The starting design is a nanobody that sits against a helical face of the UPF0147 protein ENI52_05330 from Thermoplasmata and touches it with all three CDR loops. Every structure and binding outcome described here is a computational prediction, not a measurement.

Target sequence: MKDEDLKKVFKMLDELSNDISVPRNIRRKAEEAKNILTGKEEPIDVRIASIISMFEELLSDPNIPTHGRTAIYYIISSLDSLTTS

Starting nanobody: QVQLQESGGGLVQAGGSLRLSCAVSGSSFSNSLFGWYRQAPGKQREFVASIFARTLRKYRDSVKGRFTISRDNAKNTVYLQMNSLKPEDTAVYYCNARVFTYDGGFSSSQYWGQGTQVTVSS

Here is the predicted structure of the unmutated complex.
């Protein structure tokens, strides 16, 4: 898992957390995801899985604006690509 | 760009099974939400099933337990296994892809296949 790939995901999360056009709960979850990603308490694959699970839960809300929903999907796909089988 | 080609439809008796395939070309398979939709004559197109990433799947309530969506990343193909078919499952089935991108921002584009006919006789 390359360090520059994690930095790219961090940038995406940072952009989402600062995007006032999306609901506050989504911005807050993006901020939480940034903290999880940079944390040191768990292995990186556990931290990535936690973020994916958190964002998948957000997708259950049918009222998320299209822009926010698109960002959530792309971030999940980017994180999933980092967890090789 | 992205092209979707469905196959595997046909005529089957009630209680039977079919497997639909959707061959995907022209896009990154991993960045896509894939779905199956169906439309019976005189009715609106309705959601059947979707798959995103490895394990995020959703189903229309009336097909849960009978239909299974899956994907084969090596073959760039999405499948719909349809078991215990009923006459009310008769429809044209469409493959759908929503392709997510990040280039200066988040965006997506949606693509449809031409459909494959499924007919379930009683």

Residues are numbered sequentially along each chain, without an antibody numbering scheme. In CDR1, N31 hydrogen-bonds to target S77 and L33 rests on target Y73. CDR2 places F52, R54 and L56 along the target's surface from E56 to T83. CDR3 sets three aromatic residues, F100, Y102 and F106, around target Y74. All substitutions are in the nanobody.

## Trial 1: S30->F + F52->L + L56->D

S30 grazes target S77, F52 packs against target Y73, I76 and S77, and L56 lies on target E56. Predicted binding is weaker than for the starting design. The variant has no reliable modelled pose, though an aspartate beside the target's glutamate could cause repulsion.

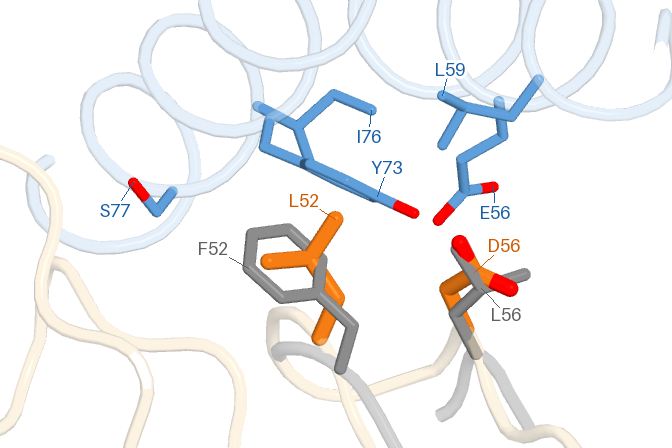
F52->L and L56->D near target E56, Y73, I76 and S77, with old side chains gray, new ones orange and target residues blue. In every panel, a dashed line is a polar contact in that particular model; a bond that most other predictions lack is treated as absent in the text.

## Trial 2: R54->N + F100->Y

R54 makes a salt bridge with target D80 and hydrogen bonds to its backbone and to target T83. F100 contacts target T70, Y73 and Y74. The pair is expected to reduce affinity. Y100 keeps the same partners while N54 only brushes D80, so the lost polar interactions may be responsible.

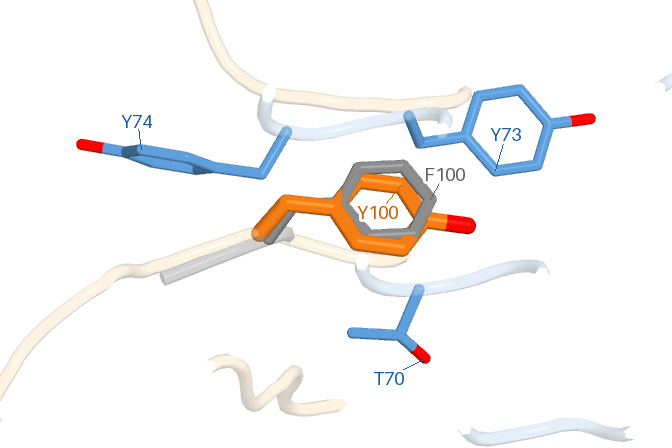
F100->Y beside target T70, Y73 and Y74.

## Trial 3: A53->I

A53 in CDR2 scarcely reaches target D80. The substitution is predicted to improve binding and is carried forward. I53 packs against D80, probably filling space that alanine leaves empty, although R54 loses its hydrogen bond to target T83.

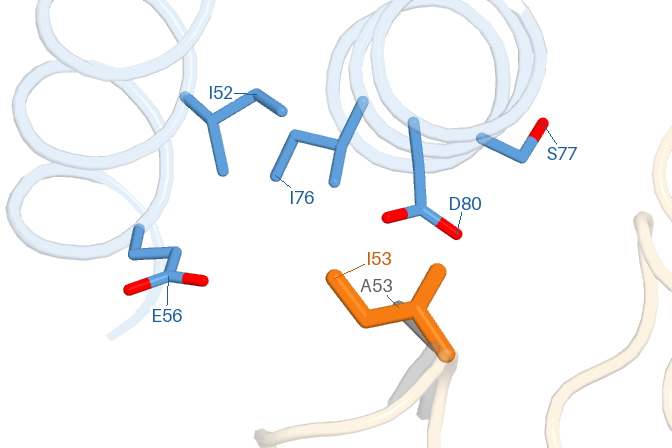
A53->I near target I76, S77 and D80.

## Trial 4: I53->L + Y102->S + S107->D

I53 rests on target D80, and S107 skims target T70. Y102 packs against target M12, E15 and Y74 and hydrogen-bonds to E15. Predicted binding is much weaker than for the best design so far. No dependable pose emerges, but removing the well-connected tyrosine is a plausible cause.

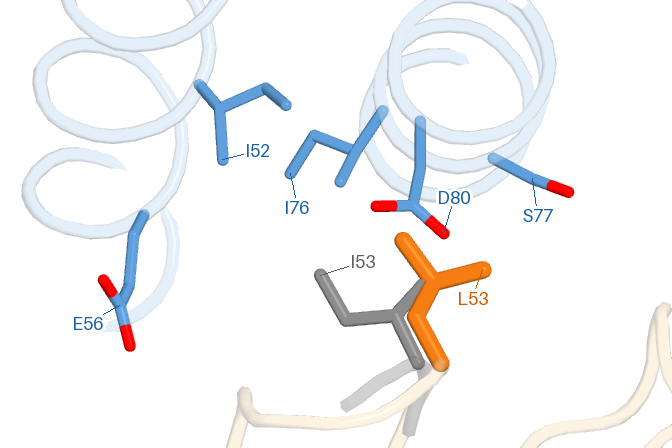
I53->L near target I76, S77 and D80.

## Trial 5: N31->H + Q110->D

N31 hydrogen-bonds to target S77, whereas Q110 has no lasting target contact. Together the substitutions are expected to enhance affinity greatly, and both are kept. H31 preserves the bond and packs against target Y74, S77 and S78, while I53 also reaches S77. D110 makes no steady contact, so the polar imidazole ring is the likelier contributor, though it is not tested alone.

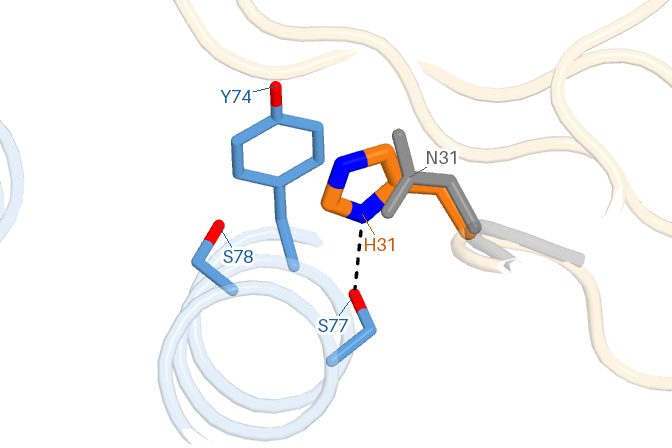
N31->H beside target Y74, S77 and S78.

## Trial 6: Y102->G

Y102 spans target M12, E15 and Y74, with its hydrogen bond to E15. This single substitution is predicted to impair binding severely. G102 retains only a faint contact with Y74. The lost packing and hydrogen bond probably explain the result, perhaps along with a more flexible loop.

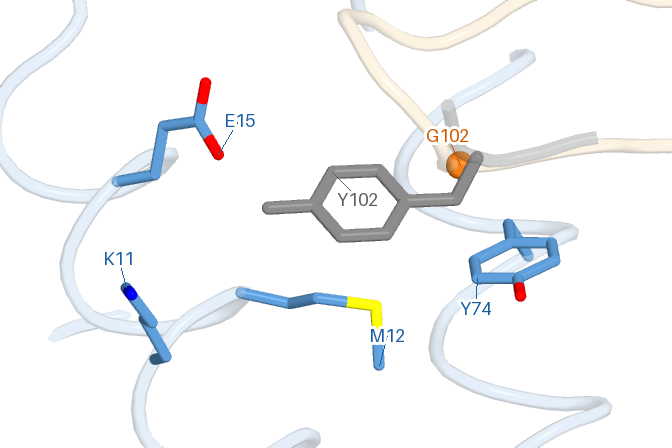
Y102->G beside target M12, E15 and Y74.

## Trial 7: S30->T + I53->V

S30 lightly touches target S77 and S81, and I53 now contacts target I76, S77 and D80. Predicted binding is essentially unchanged, and neither substitution is adopted. T30 behaves like serine, while V53 gives up only I76. A smaller branched hydrophobic residue appears sufficient here.

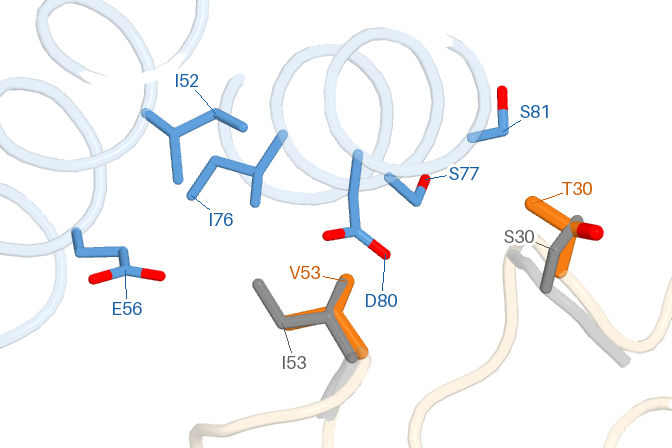
S30->T and I53->V near target I76, S77, D80 and S81.

## Trial 8: S28->D + S30->T + F52->L

S28 has no steady partner, S30 grazes target S77 and S81, and F52 covers target Y73, I76 and S77. The combination is expected to enhance affinity and becomes the best design so far. D28 brushes target Y74, T30 keeps the light contacts, and L52 holds Y73 and I76. Both L52 and I53 are now off S77, and H31 shifts its hydrogen bond from S77 to target S78. The loops may settle more comfortably, but the contacts single out no one substitution.

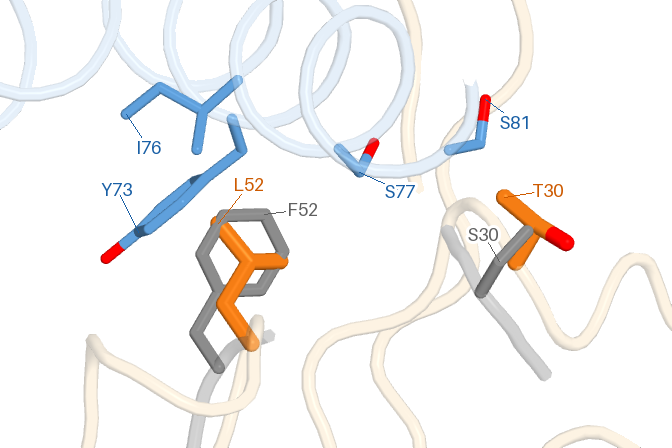
S30->T and F52->L near target Y73, I76, S77 and S81.

## Trial 9: L33->W + Y102->H + S107->H

L33 lies on target Y73, Y102 on target M12, E15 and Y74, and S107 just reaches target T70. Predicted binding is weaker. W33 and H107 keep their predecessors' contacts. H102 still hydrogen-bonds to E15 but no longer packs against it, and L56 leaves target E56. The smaller ring may cover this patch less well.

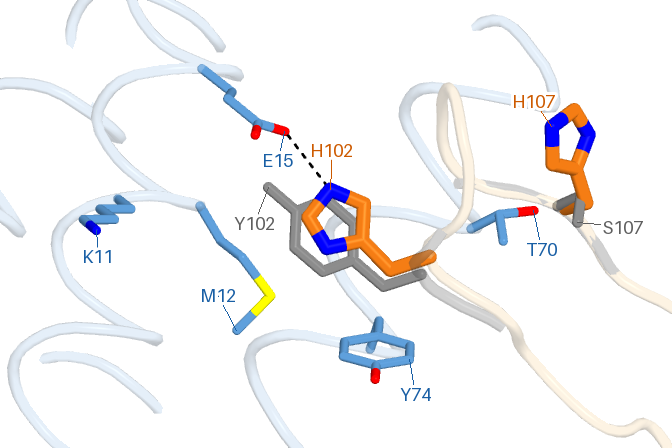
Y102->H and S107->H near target M12, E15, T70 and Y74.

## Trial 10: I53->T + F100->N + Y102->V

I53 contacts target I76 and D80, F100 target T70, Y73 and Y74, and Y102 target M12, E15 and Y74. A large reduction in affinity is expected. T53 keeps only D80, N100 only T70 and V102 only Y74, from which F106 also withdraws. New contacts from L52 to target S77 and from L56 to I76 apparently cannot replace two aromatic rings.

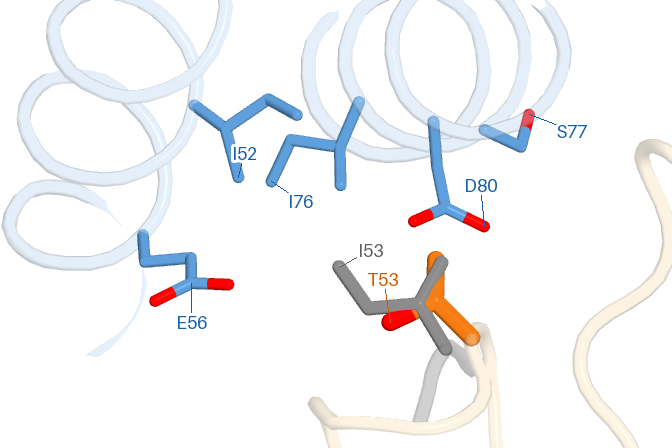
I53->T near target I76, S77 and D80.

## Trial 11: I53->T + T55->S + S107->P

I53 packs against target I76 and D80, while T55 and S107 graze target E56 and T70, respectively. These substitutions are predicted to impair binding sharply. S55 gains a hydrogen bond to E56, but T53 loses I76, and P107 still only skims T70. Valine also lost I76 at no evident cost, so threonine's polarity or proline's backbone constraint is a likelier explanation.

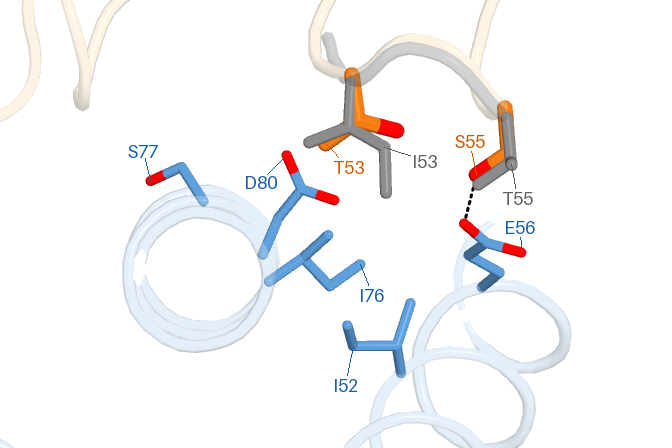
I53->T and T55->S near target E56, I76 and D80.

## Trial 12: L52->W + F106->I

L52 sits on target Y73 and I76, and F106 lies against target M12, T70, A71 and Y74. Predicted binding is far weaker. The complex cannot be modelled with confidence. Tryptophan may crowd its site, or isoleucine may underfill the space left by the phenyl ring.

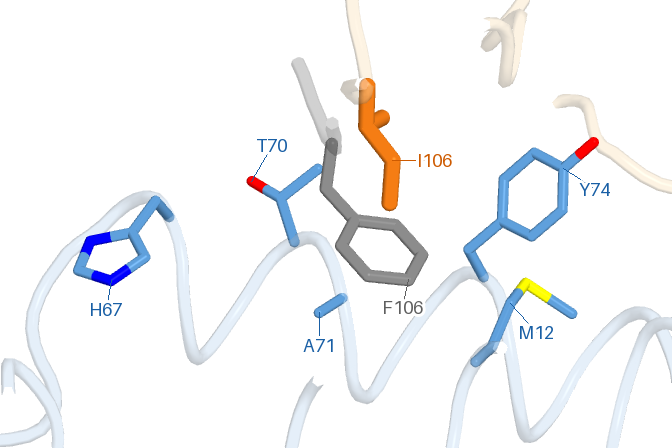
F106->I near target M12, T70, A71 and Y74.

## Trial 13: D28->T + H31->M + L52->V

D28 brushes target Y74, and L52 contacts target Y73 and I76. H31 packs against target Y74, S77 and S78 and hydrogen-bonds to S78. The set is expected to reduce affinity substantially. M31 keeps the packing without the bond, T28 loses contact, V52 loses I76, and F100 leaves target T70. These losses seem to outweigh R54 regaining its interactions with target D80 and T83.

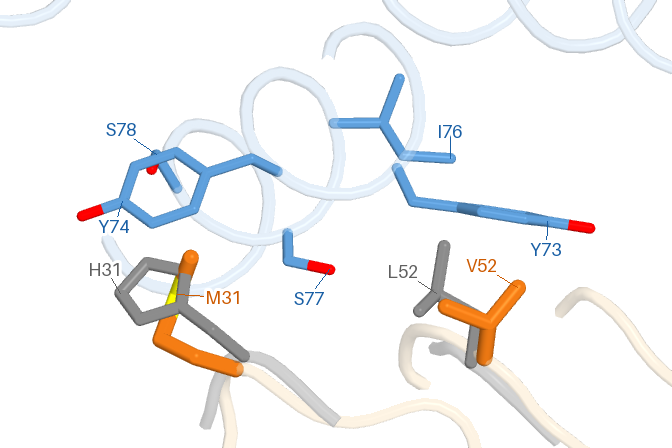
H31->M and L52->V near target Y73, Y74, I76, S77 and S78.

## Trial 14: R98->Q

R98 in CDR3 makes no persistent target contact. Predicted binding stays about the same, and arginine is retained. Q98 is likewise out of contact, which probably explains why the lost charge matters little.

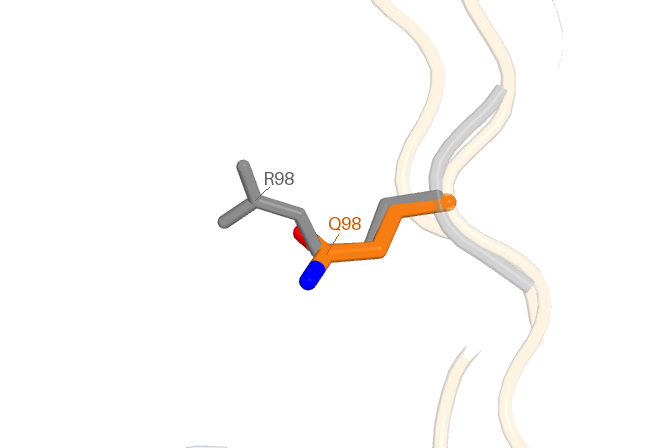
R98->Q, with no target residue close enough to be drawn.

## Trial 15: D28->L + H31->E

D28 lightly touches target Y74, and H31 lies over target Y74, S77 and S78, bonded to the last. The pair is predicted to impair binding markedly. E31 forms a salt bridge with target K8 and both packs against and hydrogen-bonds to Y74, but abandons the serines. L28 has no steady contact, and F106 loses target T70. The salt bridge may be a poor exchange for histidine's fit.

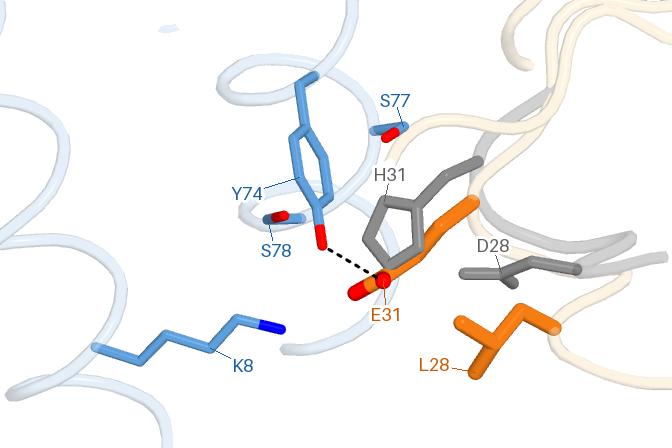
D28->L and H31->E near target K8, Y74, S77 and S78.

## Trial 16: L52->I + F100->K

L52 and F100 share target Y73, with L52 also touching target I76 and F100 target T70 and Y74. Predicted binding is much weaker. No trustworthy pose is obtained, though a charged, flexible lysine is probably ill suited to lying against two tyrosines.

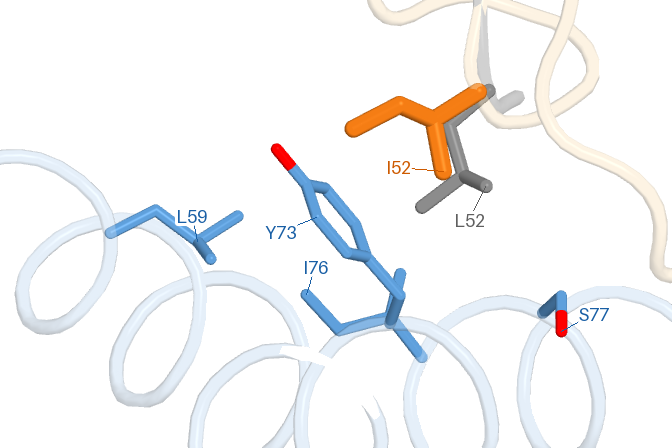
L52->I, laid onto the earlier design's pose, near target Y73, I76 and S77.

## Trial 17: L56->Y + S107->L + S108->T

L56 rests on target E56, and both serines skim target T70. Affinity is expected to fall. Yet Y56 extends its packing to target L59, T108 hydrogen-bonds to T70, and T55 bonds to E56, while L107 remains marginal. The contacts do not explain this outcome.

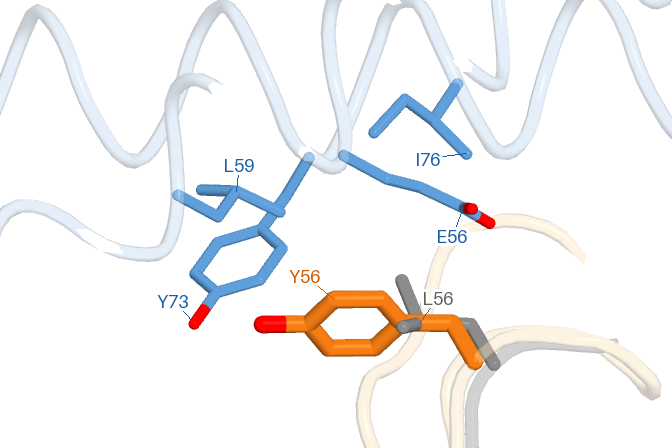
L56->Y near target E56, L59, Y73 and I76.

## Trial 18: T55->N + Y102->M

T55 grazes target E56, and Y102 covers target M12, E15 and Y74. The substitutions are predicted to impair binding greatly. M102 keeps M12 and Y74 but loses E15 entirely, and neither N55 nor L56 holds E56. Hydrophobic bulk alone seems insufficient at position 102.

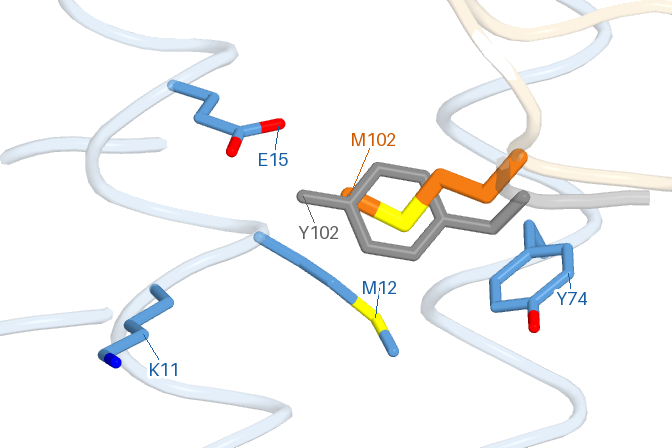
Y102->M beside target M12, E15 and Y74.

## Trial 19: L56->S + Y102->Q

L56 packs against target E56, and Y102 against target M12, E15 and Y74. Once more, predicted binding is far weaker. S56 hydrogen-bonds to E56, but Q102 retains only Y74. H31 also stops packing on target S78, and F100 on Y74, suggesting that the tyrosine helps to seat other interface residues.

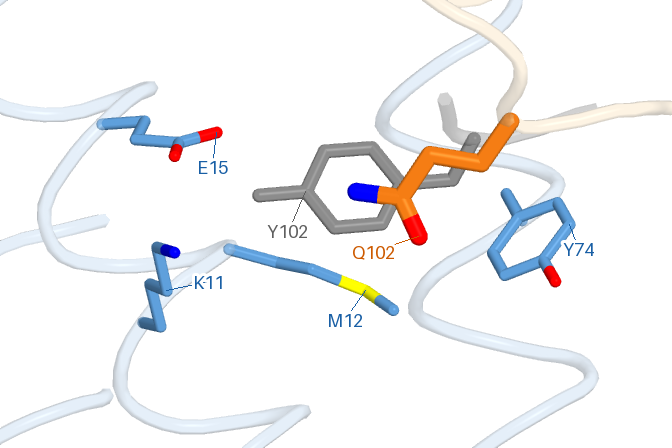
Y102->Q beside target M12, E15 and Y74.

## The final design

The best design overall comes from trial 8 and carries S28->D + S30->T + N31->H + F52->L + A53->I + Q110->D. Its modelled interface is confident, and its predicted binding is much stronger than that of the starting design.

Final sequence: QVQLQESGGGLVQAGGSLRLSCAVSGSDFTHSLFGWYRQAPGKQREFVASILIRTLRKYRDSVKGRFTISRDNAKNTVYLQMNSLKPEDTAVYYCNARVFTYDGGFSSSDYWGQGTQVTVSS

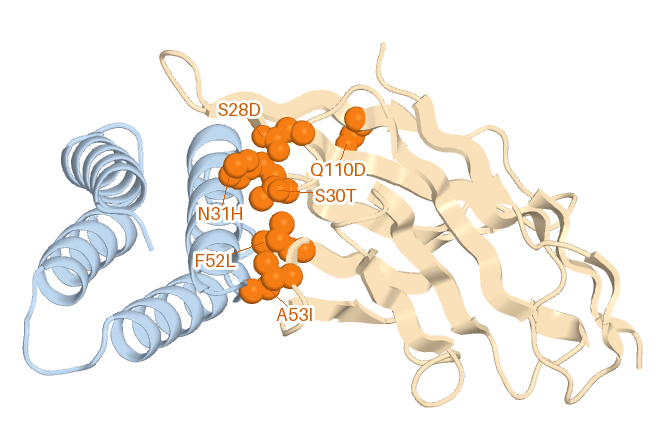
The final complex, with the target pale blue, the nanobody pale orange and side chains that differ from the start as orange spheres.

The predictions favor an aromatic CDR3, with F100, Y102 and F106 surrounding target Y74. The evidence is clearest for Y102, which combines packing on target M12 and Y74 with a hydrogen bond to target E15. Every variant replacing it has weaker predicted binding. In CDR1, they favor histidine at position 31, which can both pack and hydrogen-bond at target S77 and S78, with L33 kept against target Y73. In CDR2, they favor medium-sized hydrophobic residues: leucine at 52 against target Y73 and I76, isoleucine or valine at 53 against target D80, and leucine at 56 against target E56.

The predictions argue against small or non-aromatic replacements in CDR3's aromatic cluster and, less directly, against threonine at 53 or tryptophan at 52, which appear only in combinations. Extra hydrogen bonds or salt bridges are not expected to compensate for disturbing these packed contacts.